# Side-chain swaps in a minibinder for an AIG2-like protein

The target is a gamma-glutamylcyclotransferase AIG2-like domain-containing protein.

Target sequence: MSTPLPSFHRDGESPGAGWIFVFGSNLAGRHGAGSAKAARERYGARYGVGVGRTGSAYAIPTKDGRSGGSLSRPAEILPLAVVRGHIEQFISYARSNPEARFFVTRVGCGLAGFKDDEIGPAFAGAPANCSLPAEWKRYVDAARAVATA

Starting binder sequence: MTELDKAVIEVLKKLYGLFRYAKSKGQVFNASILGIFISNLRSYAAAGNKILVREKLKLARELIRYYTREKAKEQ

Structure prediction before any mutation:
């Protein structure tokens, strides 16, 4: 283990070497803006792949984009339940890959417009090899307390 | 049988139907998501955790609406 993995990371921090960059995508895999552009440019996200691991990136879709989209007609936001389903799928993947280190961005809380209190609780089950945005700490802690009650 | 128990049964029937459809079409990610919701809802219901059951029912109904619409687009 070369670099300690903080349970929570601050805005502006970068993943360590070899960490898997977890970002919000659209189902079409356009990766044209925000964290998705960074994922495509720096972490191995592949154009056309909107879900799952590619290279050192993991895509969690928060928008559709399959019917096309433009600056004036952005991709449709996926329902929260669908987004949470994809988050659970990621958590299962992270548990199955305990030697990997995951750097989780504020998935869905940018262009998709979800609130931290809508998305953060869905990561309550994230294993220790996931570093989560510090903005979610209180929501994750609260959700974990309810789950154990 | 309580009203909550009846709601769980009804929602599970719909989730299983969508799950079988997704599997029959090779929709690996859709089937996985539906399977996760089925497993979680059954688990919380079996444990008697009414708060989490109600939360999961709300999300499950949203999921059912979405996948029902997706299925309709494919026909």
């Amino acid at each position: 283990m070369s670099t300690p993995l903080p349970s929570f990371h601050r805005d502006g921090e970068s993943p360590g070497a070899g960490w898997i960059f977890v970002f919000g995508s659209n189902l079409a895999g356009r990766h044209g803006a925000g964290s998705a552009k960074a994922a495509r440019e720096r972490y191995g996200a592949r154009y056309g792949v909107g879900v799952g691991r590619t290279g050192s990136a993991y895509a969690i879709p928060t928008k559709d984009g399959r019917s096309g989209g433009s600056l004036s007609r952005p991709a449709e936001i996926l329902p929260l339940a669908v987004v949470r389903g994809h988050i659970e799928q990621f958590i299962s993947y992270a548990r199955s890959n305990p030697e990997a280190r995951f750097f989780v961005t504020r998935v869905g809380c940018g262009l998709a417009g979800f609130k931290d209190d809508e998305i953060g609780p869905a990561f309550a089950g994230a294993p220790a090899n996931c570093s989560l945005p510090a903005e979610w700490k209180r929501y994750v802690d609260a959700a974990r307390a309810v789950a154990t009650a | 049988m309580t009203e909550l128990d009846k709601a769980v049964i009804e929602v599970l029937k719909k989730l299983y139907g969508l799950f079988r459809y997704a599997k029959s079409k090779g929709q690996v990610f859709n089937a996985s998501i539906l399977g996760i919701f089925i497993s979680n809802l059954r688990s919380y219901a079996a444990a008697g955790n009414k708060i989490l059951v109600r939360e999961k029912l709300k999300l499950a109904r949203e999921l059912i609406r979405y996948y029902t619409r997706e299925k309709a687009k494919e026909q």

Every structure here is computed, as is every verdict on binding; nothing is measured.

## Tryptophan in place of Asn49

The binder's Asn49 lies in a loop, with no consistent target contact. What does a bulky tryptophan do there?

The design ranks worse than the starting binder, which remains the reference, the best design so far. Tryptophan finds no lasting partner either, so the contacts leave the drop unexplained.

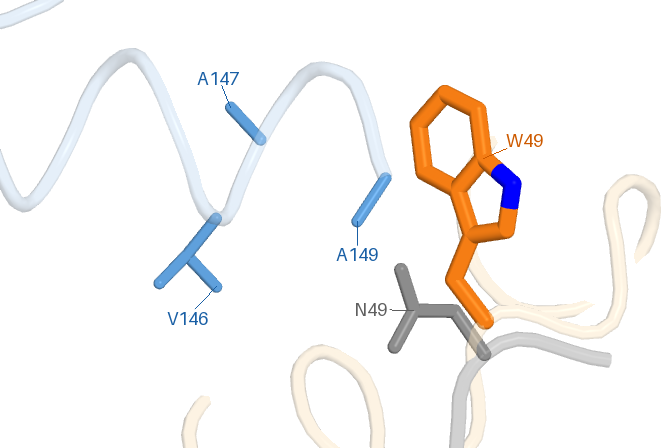
Tryptophan (orange) in place of Asn49 (gray), with the target's Val146, Ala147 and Ala149 (blue). Here and below, any dashes link polar atoms that lie close in one sampled model; only those that persist from model to model count as bonds in the text.

## Asparagine in place of Glu70

Glu70, on binder helix 3, forms a salt bridge with the target's Arg66 but also sits near its negatively charged Asp64. How does neutral asparagine compare?

The predicted effect is negative. Asn70 has no regular target contact, although the binder's Tyr66 gains a hydrogen bond to Asp64. Losing the salt bridge probably costs more than removing the repulsion saves.

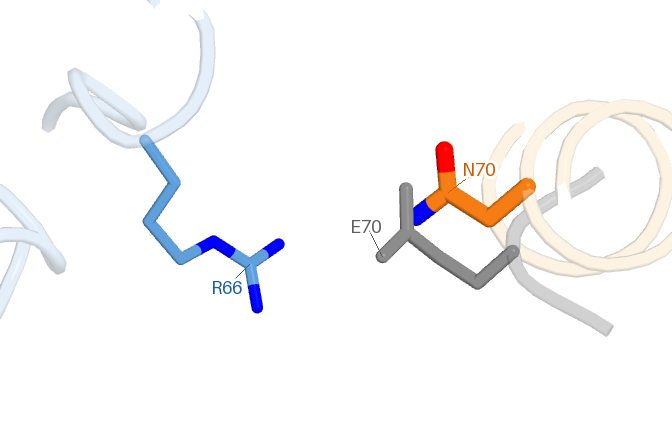
Asparagine in place of Glu70, with the target's Arg66.

## Lysine in place of Arg69

Arg69, on binder helix 3, only grazes the target's Glu76. Does lysine, also positive, make a difference?

The ranking is essentially unchanged, and the reference keeps arginine. Lysine loses the faint contact, which apparently contributes little.

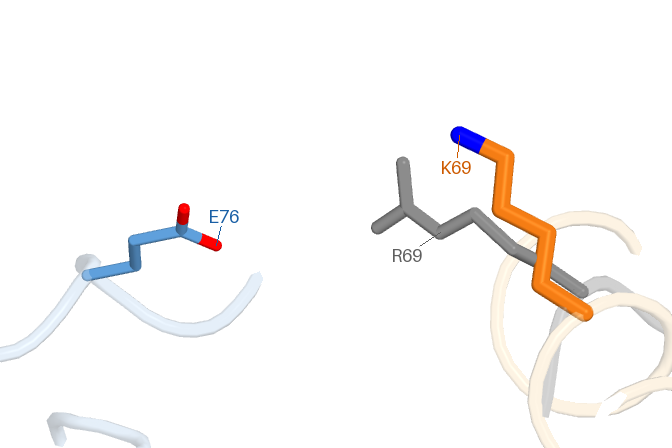
Lysine in place of Arg69, with the target's Glu76.

## Aspartate in place of Glu70

What if the binder's Glu70, paired with the target's Arg66 and close to its Asp64, keeps its charge but becomes one carbon shorter?

Aspartate is predicted to bind far worse. Both charge interactions persist and the binder's Tyr66 gains a hydrogen bond to Asp64, but binder Leu59 loses contact with target Arg84. The shorter side chain may shift the helix as it reaches for Arg66.

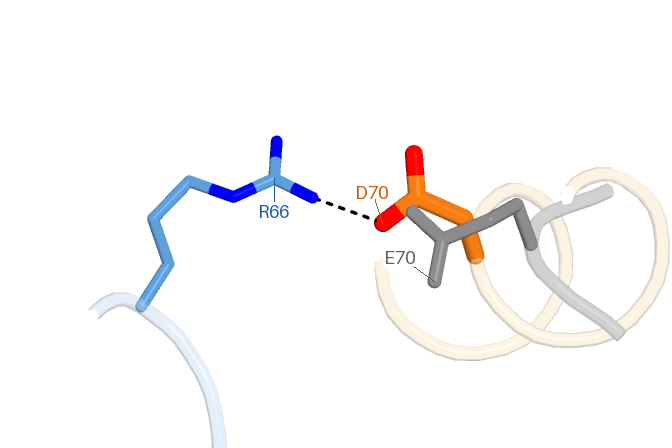
Aspartate in place of Glu70, with the target's Arg66.

## Isoleucine in place of Leu52

Leu52, on binder helix 3, has no persistent target contact in the reference. What comes of swapping in its isomer, isoleucine?

The predicted effect is neutral, so leucine stays. Isoleucine also fails to engage the target, which may be why the altered branching matters little.

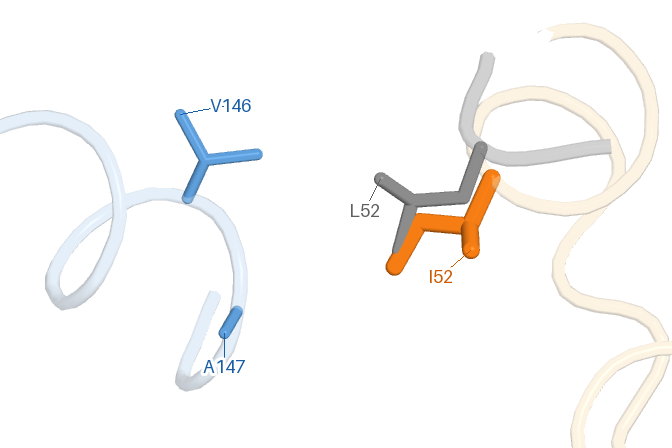
Isoleucine in place of Leu52, with the target's Val146 and Ala147.

## Asparagine in place of Ile33

Ile33, on binder helix 2, rests against the target's Gly85 and His86. How does polar asparagine fare there?

It ranks worse. Asn33 keeps those contacts and adds hydrogen bonds to the target's Gln89 and Val82 backbone. However, binder Ser32 trades its hydrogen bond to Gln89 for simple packing, and binder Phe29 stops packing against that residue. The new bonds probably cannot repay this disruption and the cost of drawing an amide out of water.

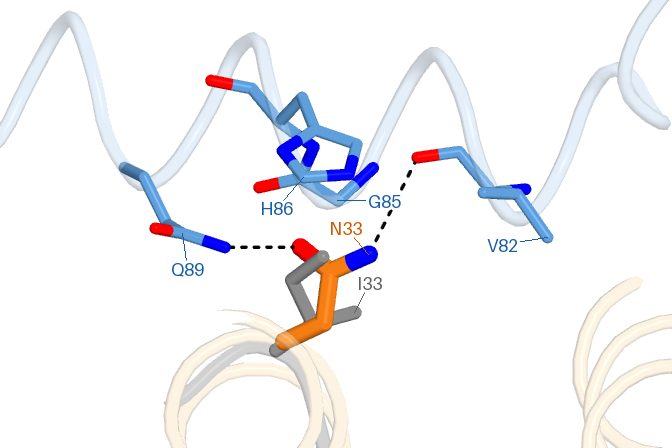
Asparagine in place of Ile33, with the target's Val82, Gly85, His86 and Gln89.

## Histidine in place of Ile33

What happens when a histidine ring takes over the binder's Ile33 site against target Gly85 and His86?

The predicted effect is strongly negative. His33 lies against the target's Val82 and Gly85 and hydrogen-bonds to its Ala81 backbone. Meanwhile, binder Phe29 loses its packing with target Val51, and binder Ile36 with target Glu88. Both swaps at this position disturb neighbouring contacts, suggesting that an aliphatic side chain best suits the surface left open by glycine.

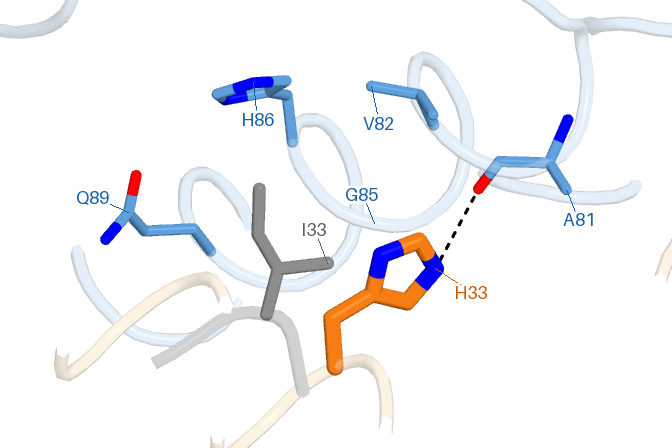
Histidine in place of Ile33, with the target's Ala81, Val82, Gly85, His86 and Gln89.

## Arginine in place of Lys56

Lys56, on binder helix 3, makes no sustained contact with the target. Does arginine behave differently?

This design is predicted to bind far better and becomes the reference. Arg56 forms a salt bridge with the target's Glu88, despite approaching its positive Arg84. Arginine's longer reach and broad guanidinium group likely allow a pairing that lysine does not maintain.

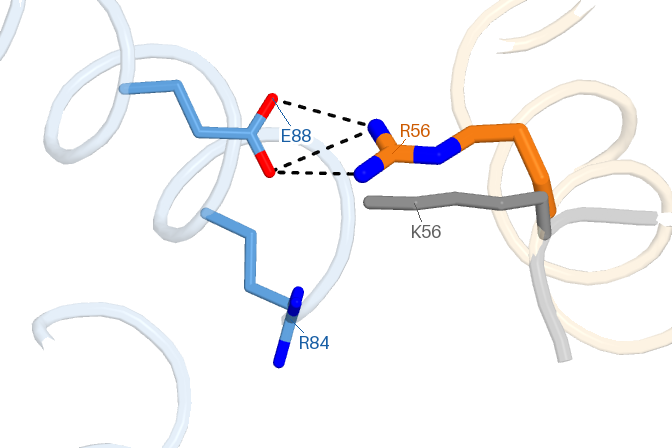
Arginine in place of Lys56, with the target's Arg84 and Glu88.

## Methionine in place of Asn40

Asn40, on binder helix 2, just brushes the target's Glu88. What does the longer, nonpolar methionine do?

It ranks about level with the reference and is not carried forward. Met40 does settle against Glu88, but nonpolar contact with a charged residue may be worth little.

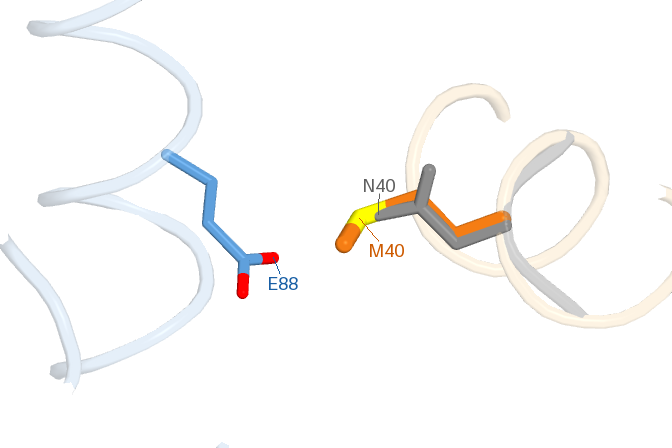
Methionine in place of Asn40, with the target's Glu88.

## Histidine in place of Arg56

The binder's Arg56 pairs with target Glu88, near target Arg84. How does histidine compare?

This step ranks worse, so arginine stays. His56 holds no target contact, and a like-charge approach between binder Lys73 and target Arg66 also disappears. Histidine is probably too short, and too rarely charged, to sustain the salt bridge.

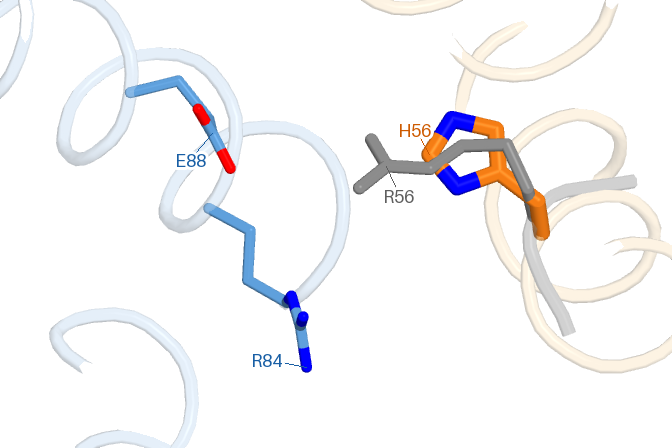
Histidine in place of Arg56, with the target's Arg84 and Glu88.

## Serine in place of Leu63

Leu63, on binder helix 3, nestles against the target's Ala81 and Val82. What follows if it becomes a small, polar serine?

The design is predicted to bind far worse. Ser63 hardly reaches either residue, likely leaving this hydrophobic patch poorly covered.

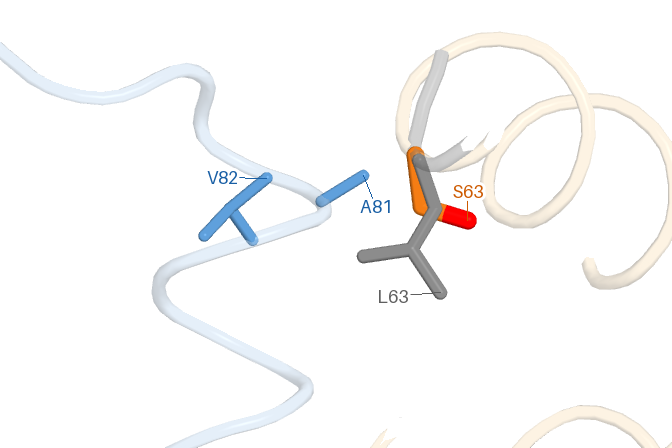
Serine in place of Leu63, with the target's Ala81 and Val82.

## Tyrosine in place of Phe37

Phe37, on binder helix 2, makes only glancing contact with the target's Ala81, Gly85 and Glu88. Does adding a hydroxyl to the ring matter?

The predicted effect is positive, and tyrosine joins Arg56 in the reference. Tyr37 presses against Ala81 and hydrogen-bonds to its backbone. The hydroxyl plausibly anchors a ring that already fits the space.

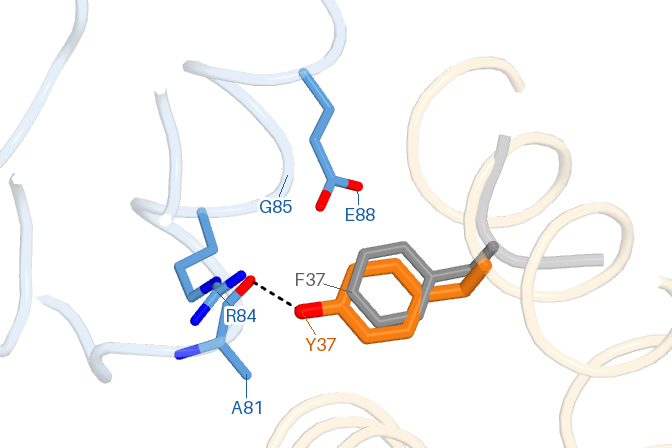
Tyrosine in place of Phe37, with the target's Ala81, Arg84, Gly85 and Glu88.

## Threonine in place of Phe29

Phe29, on binder helix 2, leans on the target's Val51 and Gln89 and makes a backbone hydrogen bond to the latter. What does the smaller threonine do?

The ranking hardly moves, and the reference keeps phenylalanine. Thr29 merely skims the target's Val51, His86 and Gln89, so Phe29's contacts seem less important than they look.

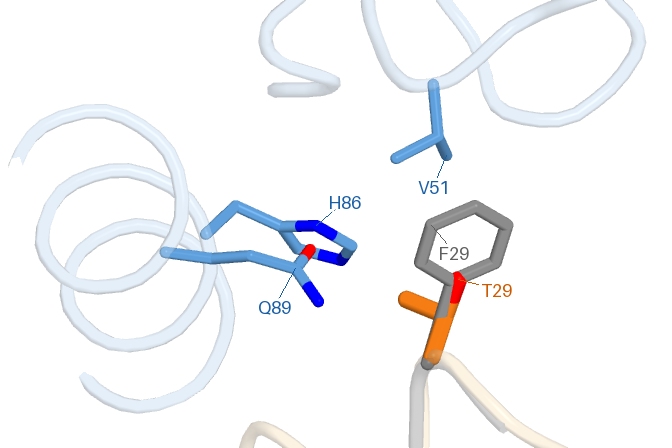
Threonine in place of Phe29, with the target's Val51, His86 and Gln89.

## Glycine in place of Glu62

Glu62, on binder helix 3, lies against the target's Pro79 and Ala81 and hydrogen-bonds to the Ala81 backbone. What happens without its side chain?

The design ranks far worse. Gly62 retains only a trace of contact with Ala81, and a new hydrogen bond from binder Asn40 to target Glu88 does not compensate. Glutamate probably caps the start of the target helix, where backbone NH groups lack partners. Glycine may also loosen the binder's own helix.

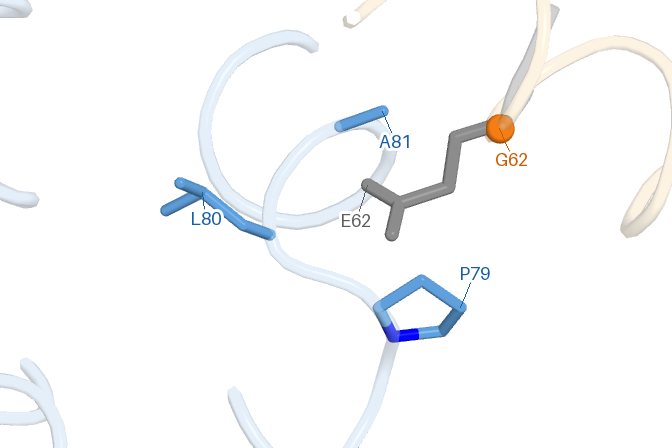
Glycine in place of Glu62, with the target's Pro79, Leu80 and Ala81.

## Threonine in place of Val53

Val53, on binder helix 3, has no stable partner on the target. Does threonine, similar in shape but polar, change anything?

Predicted binding stays about the same, and valine is retained. Threonine also sits clear of the target, which likely explains the tolerance.

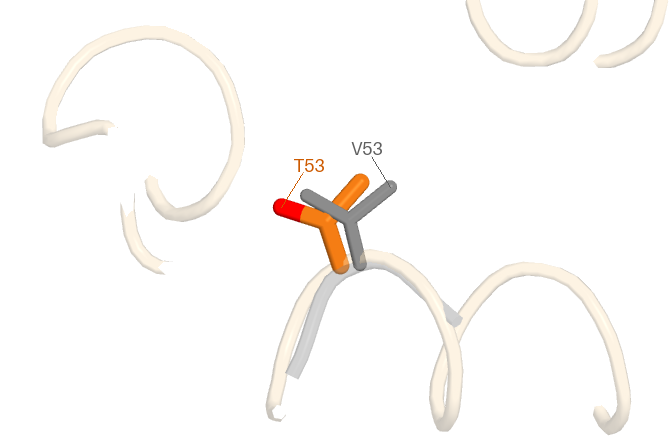
Threonine in place of Val53, with no target residue near enough to draw.

## Arginine in place of Leu63

The binder's Leu63 covers target Ala81 and Val82. How does a long, charged arginine fare there?

It ranks far worse, and leucine stays. The binder's placement is too uncertain in this prediction to assign new contacts. Together with the serine result, this suggests that the patch needs a nonpolar partner of about leucine's size.

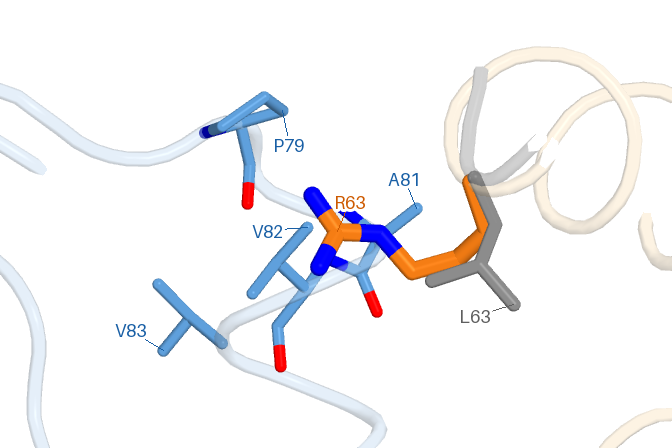
Arginine in place of Leu63, overlaid on the reference's pose, with the target's Pro79, Ala81, Val82 and Val83.

## The resulting design and what the target favors

The best design has arginine in place of Lys56 and tyrosine in place of Phe37. It is predicted to bind far better than the starting binder, with a confidently modelled interface.

Final binder sequence: MTELDKAVIEVLKKLYGLFRYAKSKGQVFNASILGIYISNLRSYAAAGNKILVRERLKLARELIRYYTREKAKEQ

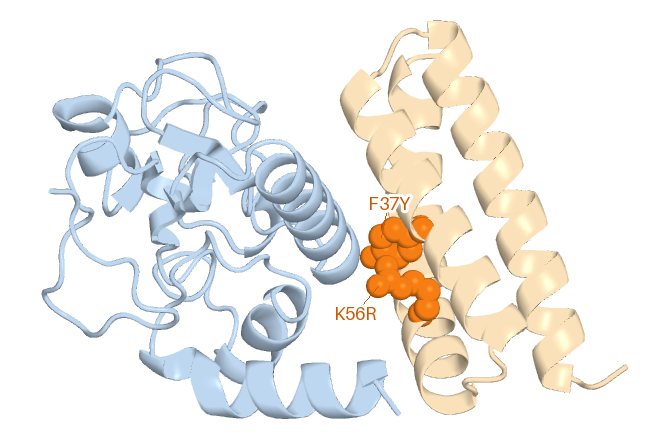
The final complex, with the target pale blue, the binder pale orange and the swapped side chains, Arg56 and Tyr37, as orange spheres.

The predictions favor a binder whose helices 2 and 3 grip the target helix around Ala81 to Gln89. They prefer aliphatic side chains at its centre: binder Leu63 against target Ala81 and Val82, and binder Ile33 against target Gly85 and His86. The binder's Glu62 and Tyr37 supply hydrogen bonds to the target's Ala81 backbone. Long charged side chains suit the salt bridges, with binder Arg56 reaching target Glu88 and binder Glu70 reaching target Arg66.

On the binder, the predictions disfavor polar or charged replacements at 33 and 63, shorter side chains at 56, 62 and 70, and tryptophan at 49. The swaps tried at 29, 40, 52, 53 and 69 make little difference. An added hydrogen bond or salt bridge appears to help when the surrounding packing stays intact.